Side-chain swaps in a nanobody against a Terrisporobacter protein

The surface this nanobody covers is a patch of beta strands with their neighbouring loops and the target's C-terminal tail. Hydrophobic side chains lie there among charged and polar ones. The target is a formylmethanofuran dehydrogenase subunit E domain-containing protein from Terrisporobacter, and the sequence may be just one domain of it.

Target: MKSLFWEEAVRFHGHECPGLAIGVKACEAIISKMNIKPKKDEIICITENDTCPLDGIKYVFGCDYDKKNLFYKESEELAFNIFNVNNNDSLRIIYKGKNNADSKDEYIKYILNEDIDKLFDFSEVKYSL

Starting nanobody: QVQLVESGGGLAKPGGSLRLSCVATGTIDYFKGGGWYRQAPGKDRELVAEIARDGSTNYADSVKGRFTISRDDAKNAVYLQMSDLKSEDTAVYYCNILAYNIDDYYLRRENYWGQGTRVTVSS

Folding the sequences together gives this model.
């Protein structure tokens, strides 16, 4: 099914791409797993990847470097570390989907329609002391 | 590493004004919120005012309309403008700053407290 945020995220980003679909789908997964109210809960993101999927995070959660609620710590993973400062919840999400599609549009459809547990791995990230 | 530098306390007459300042030294990655607490002799520390990252405020009933809290995100600072001071406002005032700092892929929660600044209101 089409994502709740897809059309608005495309308008924000400027075009359709699989990276944006990954980012939007990641946000849906994060909201579901953490019970986040977008734009109401205070969200901090430490992103491990600074490419197109990040625009999904920026749009849905209102994170940006200029707002000092988005930080970049590069890794070899397409992953995001999400912190809800209202309830002290946190989650690391890592993309593991495979592009077996014949076209860009089919890959986008795969990402948007696939089960979040098949697209992502989830792990704990916690506040350090 | 981070220390809060408080200033602006002292002696005031009833009806007078004071402005408390609290400035954090060092690096704060995410300035979540700030507040002022006070403790009079023989009493528990109590909240006076607090301010969230979005600018929303909360005041103790005893100071509403007389005190105004504000923040300066560029300086990592919290201010308390105290007006129409009363003898009941006599206390040691403590600044509090809540922050998150980046530690690798984790956030470190930080709860910073000032050393206290005395406010005395006497006729």
């Amino acid at each position: 099914m089409k994502s709740l945020f897809w059309e608005e995220a495309v308008r924000f980003h400027g075009h359709e791409c699989p990276g944006l679909a990954i980012g939007v789908k990641a946000c849906e997964a994060i909201i579901s797993k953490m019970n986040i109210k977008p734009k109401k809960d205070e969200i901090i993101c430490i992103t491990e990847n600074d490419t197109c999927p990040l625009d999904g995070i920026k749009y849905v959660f209102g994170c940006d470097y200029d707002k000092k609620n988005l930080f970049y710590k590069e890794s070899e993973e397409l992953a995001f570390n999400i912190f809800n400062v209202n309830n002290n919840d946190s989650l690391r999400i890592i993309y593991k989907g495979k592009n077996n599609a014949d076209s860009k549009d089919e890959y986008i459809k795969y990402i948007l329609n696939e089960d979040i547990d098949k697209l992502f791995d989830f792990s704990e990230v916690k506040y350090s002391l | 590493q981070v220390q809060l530098v408080e200033s602006g306390g002292g002696l005031a007459k009833p009806g007078g004004s004071l402005r408390l300042s609290c400035v954090a030294t060092g690096t704060i990655d995410y300035f979540k919120g700030g507040g002022w607490y006070r403790q009079a002799p023989g009493k528990d520390r109590e909240l006076v005012a607090e301010i969230a990252r979005d600018g929303s405020t909360n005041y103790a009933d005893s100071v509403k309309g007389r005190f105004t809290i504000s923040r300066d995100d560029a300086k990592n600072a919290v201010y308390l403008q105290m007006s129409d001071l009363k003898s009941e406002d006599t206390a040691v005032y403590y600044c509090n700053i809540l922050a998150y700092n980046i530690d690798d892929y984790y956030l470190r929660r930080e709860n910073y407290w000032g050393q206290g600044t005395r406010v005395t209101v006497s006729s």

Every structure and every effect on binding here is computed, not measured. Residues are numbered sequentially along each chain, not by an antibody scheme.

The binder's CDR3 loop lies across target strand residues Ile44, Ile46, Phe71 and Phe83 and follows the tail from Val125 to Leu129. CDR1 and CDR2 add further contacts. Each candidate is made from the template, meaning the best design so far.

The first candidate pairs Ile102Val with Tyr105Ile in CDR3, which boosts predicted affinity. Val102 keeps isoleucine's contacts with target Ile46 and Phe71. Ile105 stays against target Glu48 and reaches Asn81, giving up tyrosine's contact with Lys73 and its hydrogen bond to the Glu74 backbone. That bond appears dispensable, though neither swap can take sole credit. Both enter the template.

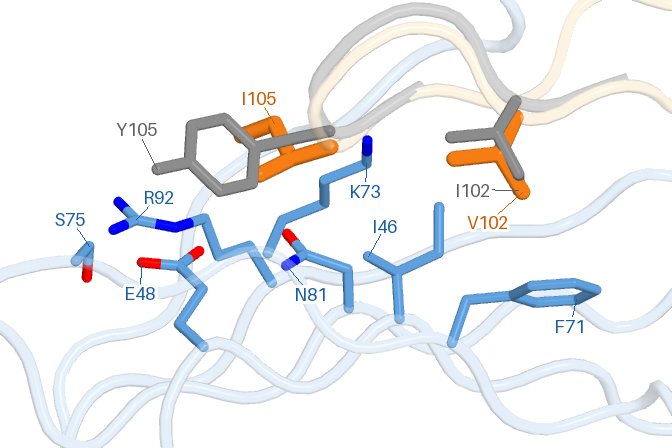
Tyr105Ile and Ile102Val, with old side chains gray and new ones orange, near target Ile46, Glu48, Phe71 and Asn81 in blue. These views use one predicted model apiece and draw its polar contacts as dashes; the text counts only contacts that most of the models share.

Once Gly33Ser and Tyr106Ser are made, the binder is predicted to bind more tightly. Position 33, in CDR1, has no steady target contact either way. At 106, a ring resting on target Val125 and Ser128 gives way to a serine that hydrogen-bonds to the backbone of Lys126 and Ser128. A small polar residue plausibly suits this exposed backbone, although Ser33 could help indirectly. Both swaps carry forward.

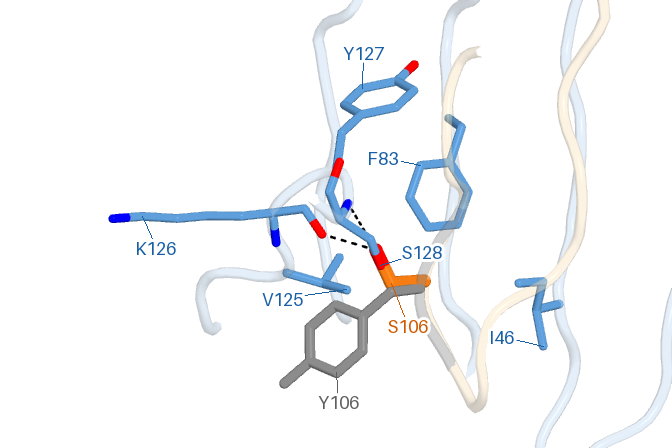
Tyr106Ser beside target Val125, Lys126, Tyr127 and Ser128.

The way I see it, Ile105Thr with Leu107Phe is a large loss for predicted binding. Thr105 keeps target Glu48 but loses Asn81. Phe107 reaches target Ile82 and Val125 while leaving Tyr127, and binder Ser106 loses its bond to target Ser128. The bulkier ring may shift the loop along the tail, but the threonine could share the blame. The template stands.

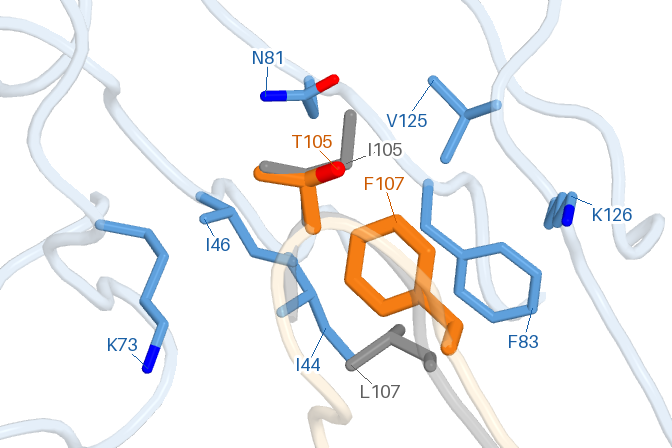
Leu107Phe and Ile105Thr among target Ile44, Ile46, Asn81, Phe83 and Val125.

Introduced alone, Leu107Asp gives a predicted affinity that is severely compromised. Leucine sits among target Ile44, Ile46, Phe83 and Tyr127, whereas the aspartate variant cannot be placed reliably. The likely cause is the cost of burying a charge among hydrophobic groups. The swap is dropped.

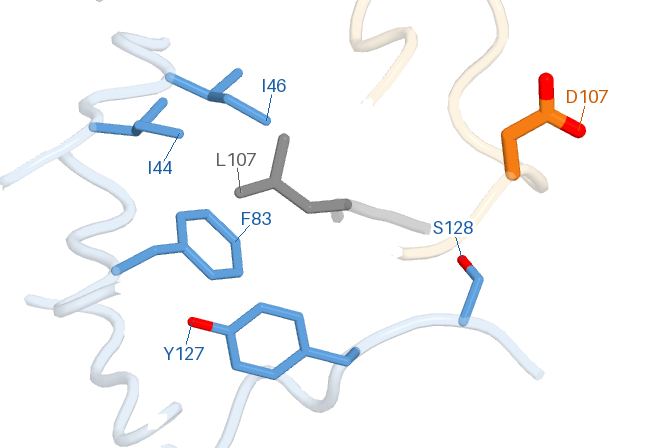
Leu107Asp laid onto the template's pose, near target Ile44, Ile46, Phe83 and Tyr127.

After Tyr30Arg and Ser106Asn, the predicted affinity is far lower. In the template, CDR1's Tyr30 hydrogen-bonds to target Glu42 and leans on Ile44 and Asn69, while Ser106 holds the tail. Arginine might seem a good partner for Glu42, but no dependable arrangement emerges to show which swap does the harm. Neither is kept.

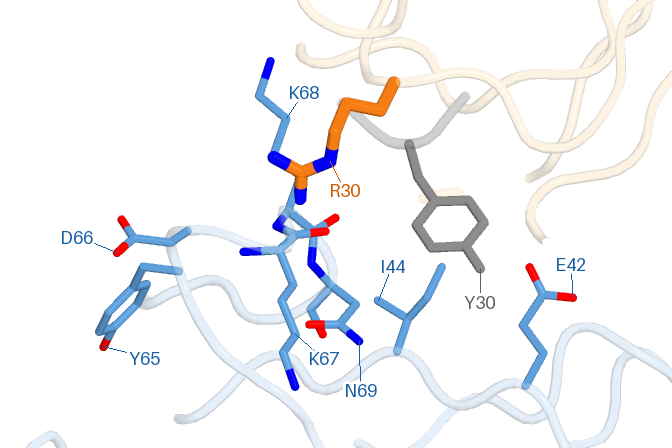
Tyr30Arg laid onto the template's pose, near target Glu42, Ile44 and Asn69.

Owing to Tyr30Ser and Leu107Ile, the modelled complex weakens sharply, and its geometry becomes uncertain. Serine is probably too short to span target Glu42, Ile44 and Asn69 as tyrosine does. Isoleucine remains hydrophobic but offers target Phe83 and Tyr127 a different shape. The two effects cannot be separated, and the template is unchanged.

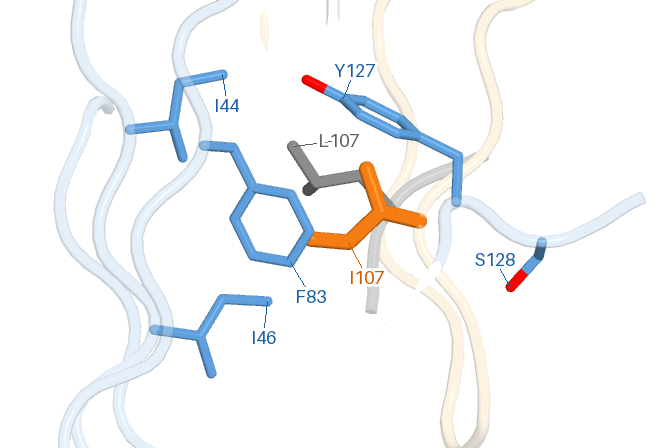
Leu107Ile laid onto the template's pose, beside target Ile44, Ile46, Phe83 and Tyr127.

The Leu107Val swap boosts predicted affinity. Valine lets go of target Ile44 and Ile46 but keeps Phe83, Tyr127 and the backbone-to-backbone hydrogen bond with Ser128. Meanwhile binder Ile105 gains contact with target Lys73, and binder Ser106 with target Phe83. A shorter side chain may let its neighbours settle closer. Val107 joins the template.

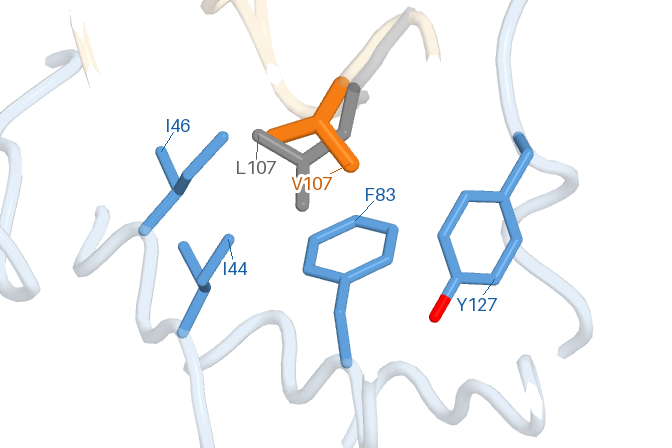
Leu107Val near target Ile44, Ile46, Phe83 and Tyr127.

Once Tyr100Trp and Val107Met are made, the binder is expected to bind much more loosely, with no trustworthy placement. CDR3's Tyr100 normally lies against target Ile44, Val85 and Tyr127 and hydrogen-bonds to Asn88. Tryptophan lacks its hydroxyl, and both swaps add bulk near target Tyr127, so crowding is plausible. The candidate is set aside.

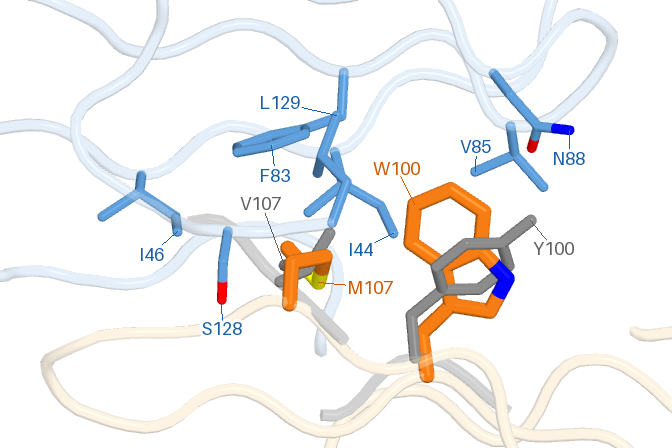
Val107Met and Tyr100Trp among target Ile44, Phe83, Val85 and Asn88.

As I read it, Ser106Arg is a heavy loss for predicted binding. Arginine only grazes the tail, forfeiting serine's hydrogen bonds and its contact with target Phe83. Binder Val107 also loses its backbone bond to target Ser128, and binder Tyr100 and Ile105 lose their tail contacts. Since the starting design accommodates tyrosine here, size alone is an unlikely explanation, and the charge may matter too. Serine stays.

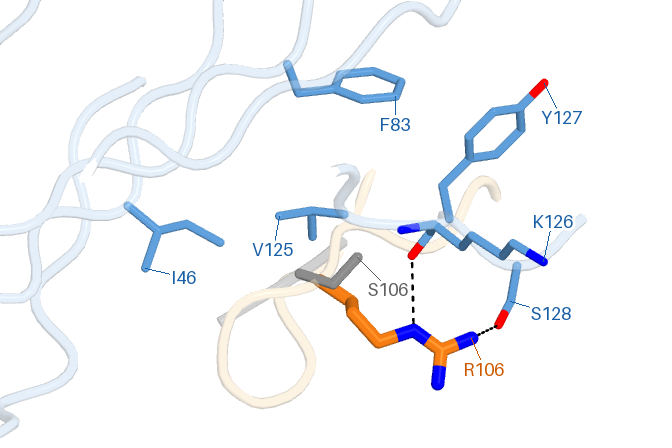
Ser106Arg beside target Phe83, Val125, Lys126 and Ser128.

Introduced together, Ser106Ile and Val107Leu give a computed affinity that is badly compromised. Ile106 touches target Ser128 without serine's hydrogen bonds, and binder Asp103 loses its hold on that residue. Leu107 regains target Ile44. Because leucine serves in earlier templates, I suspect mainly Ile106. Neither swap carries forward.

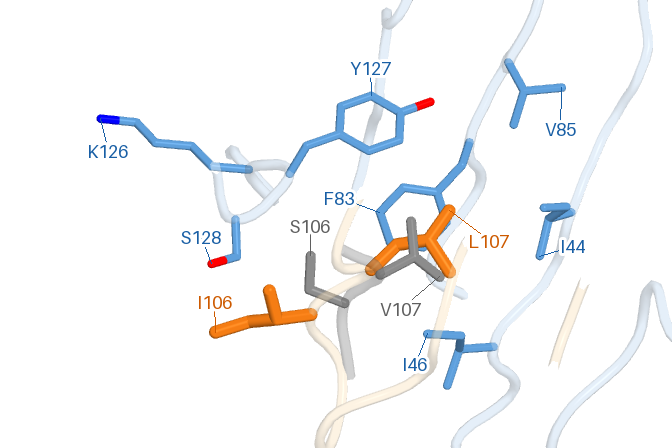
Val107Leu and Ser106Ile near target Ile44, Phe83, Lys126 and Ser128.

After Ile105Pro and Ser106Asp, the predicted affinity is much lower, and the binder has no convincing position. Ile105 ordinarily contacts target Glu48, Lys73, Asn81 and Val125. Proline may distort the loop there, while charged aspartate has no hydroxyl to offer the tail's backbone oxygens. The template remains.

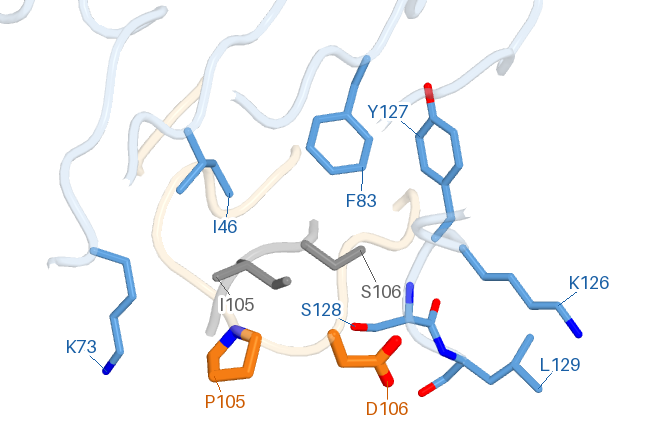
Ile105Pro and Ser106Asp laid onto the template's pose, near target Lys73, Phe83, Lys126 and Ser128.

Owing to Tyr100Ser and Arg108Gly, the modelled complex weakens greatly and lacks a reliable structure. Serine removes the ring that covers target Ile44, Val85 and Tyr127. Glycine removes a CDR3 side chain lying along target Ser128 and Leu129, and may make the loop floppier. Both swaps are discarded.

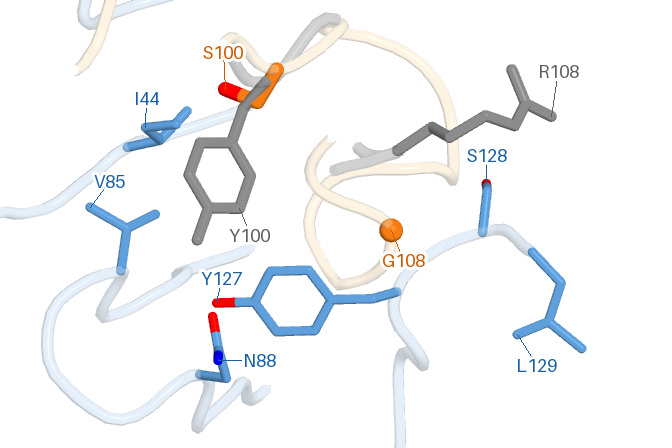
Tyr100Ser and Arg108Gly laid onto the template's pose, near target Ile44, Val85, Tyr127 and Leu129.

The Arg108Ser swap leaves predicted affinity about the same. Serine only brushes target Ser128 and loses Leu129, while binder Tyr100 and Asp103 lose hydrogen bonds. New contacts may compensate, including a backbone bond from binder Val107 to target Lys126. Arginine's side chain thus seems dispensable, which points to Tyr100Ser or glycine's flexibility in the previous candidate. With no clear gain, the template keeps Arg108.

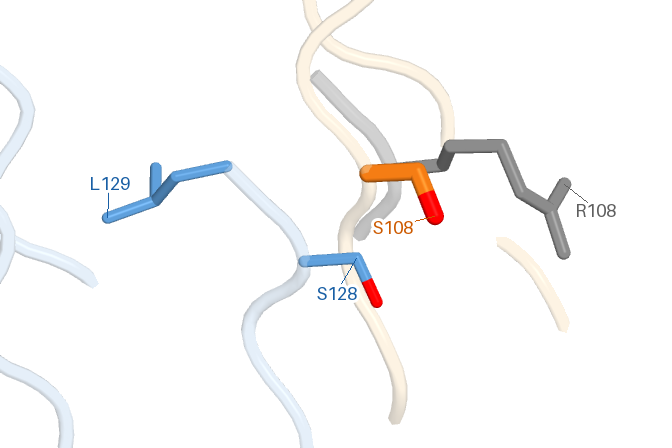
Arg108Ser beside target Ser128 and Leu129.

Once Asp29Trp is made in CDR1, the binder is predicted to bind far more loosely. Aspartate rests against target Phe71, which might look like a natural partner for an aromatic ring. Tryptophan may simply not fit, but the variant's placement is too uncertain for contacts to explain the result. Asp29 stays.

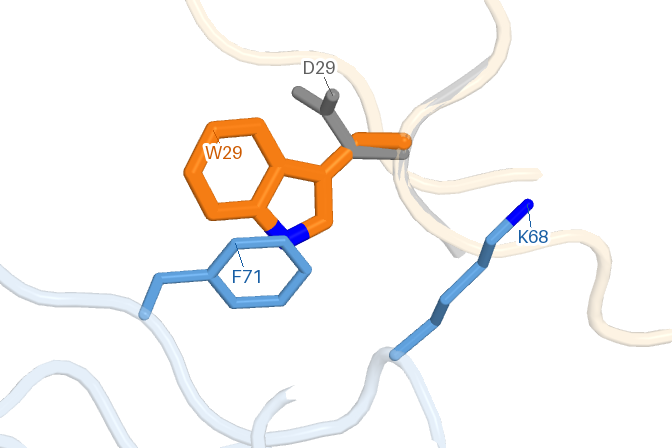
Asp29Trp laid onto the template's pose, near target Lys68 and Phe71.

To my eye, Arg53Lys with Val107Ile is a loss for predicted binding. In CDR2, lysine loses arginine's hydrogen bond to the backbone of target Lys67. Ile107 reaches target Ile44, but the contacts that binder Ile105 and Ser106 gain with valine disappear. This fits the idea that a small residue at 107 helps its neighbours, though either swap could be responsible. Neither is adopted.

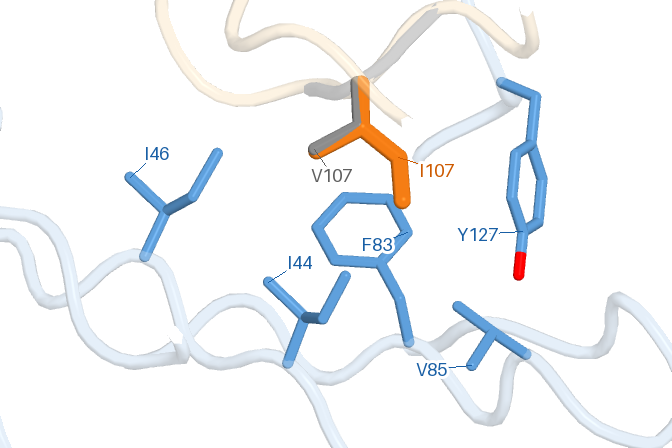
Val107Ile among target Ile44, Ile46, Phe83 and Tyr127.

Introduced into CDR3, Tyr100Leu and Asp104Met give a predicted affinity that is greatly reduced. Leucine keeps target Ile44 and Val85 but loses Tyr127 and the hydrogen bond to Asn88. Methionine cannot replace aspartate's salt bridge to target Lys73, and binder Lys32 loses its own to target Glu42. Hydrophobic side chains apparently do not make up for these polar links, so the template holds.

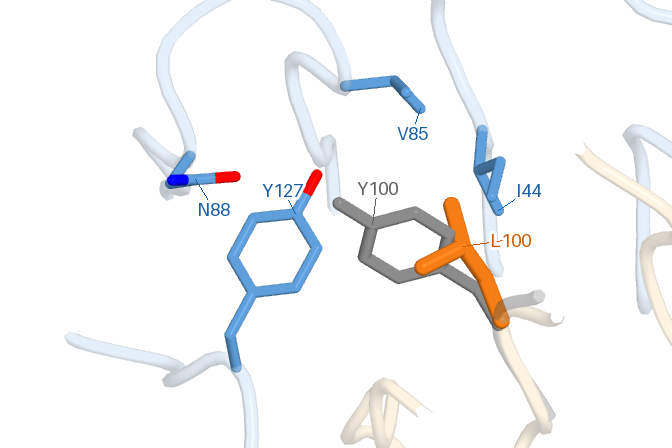
Tyr100Leu near target Ile44, Val85, Asn88 and Tyr127.

The best design overall carries Gly33Ser, Ile102Val, Tyr105Ile, Tyr106Ser and Leu107Val. Its interface is modelled with confidence, and its predicted binding is far better than that of the starting nanobody.

Final nanobody: QVQLVESGGGLAKPGGSLRLSCVATGTIDYFKSGGWYRQAPGKDRELVAEIARDGSTNYADSVKGRFTISRDDAKNAVYLQMSDLKSEDTAVYYCNILAYNVDDISVRRENYWGQGTRVTVSS

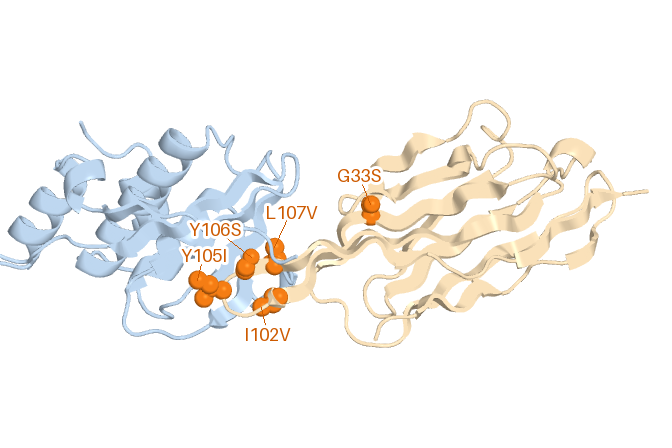
The whole final complex, with the target pale blue, the binder pale orange and the side chains that differ from the start as orange spheres.

Against this target, the predictions favor a CDR3 that covers the hydrophobic strands while hydrogen-bonding to the tail's backbone. On the binder, that means a small, polar serine at 106 and a compact hydrophobic residue at 107, with valine the best tried. Tyr100 supplies both a ring and a hydroxyl, Val102 and Ile105 work as an aliphatic pair, and position 108 tolerates serine. The predictions also favor keeping binder Asp29, Tyr30, Arg53 and Asp104, although the last three, like Tyr100, are changed only in paired swaps. The clearest things to avoid are aspartate at 107, arginine at 106 and tryptophan at 29. Paired swaps also caution against extra bulk at 107 and against placing proline or glycine in this stretch of CDR3.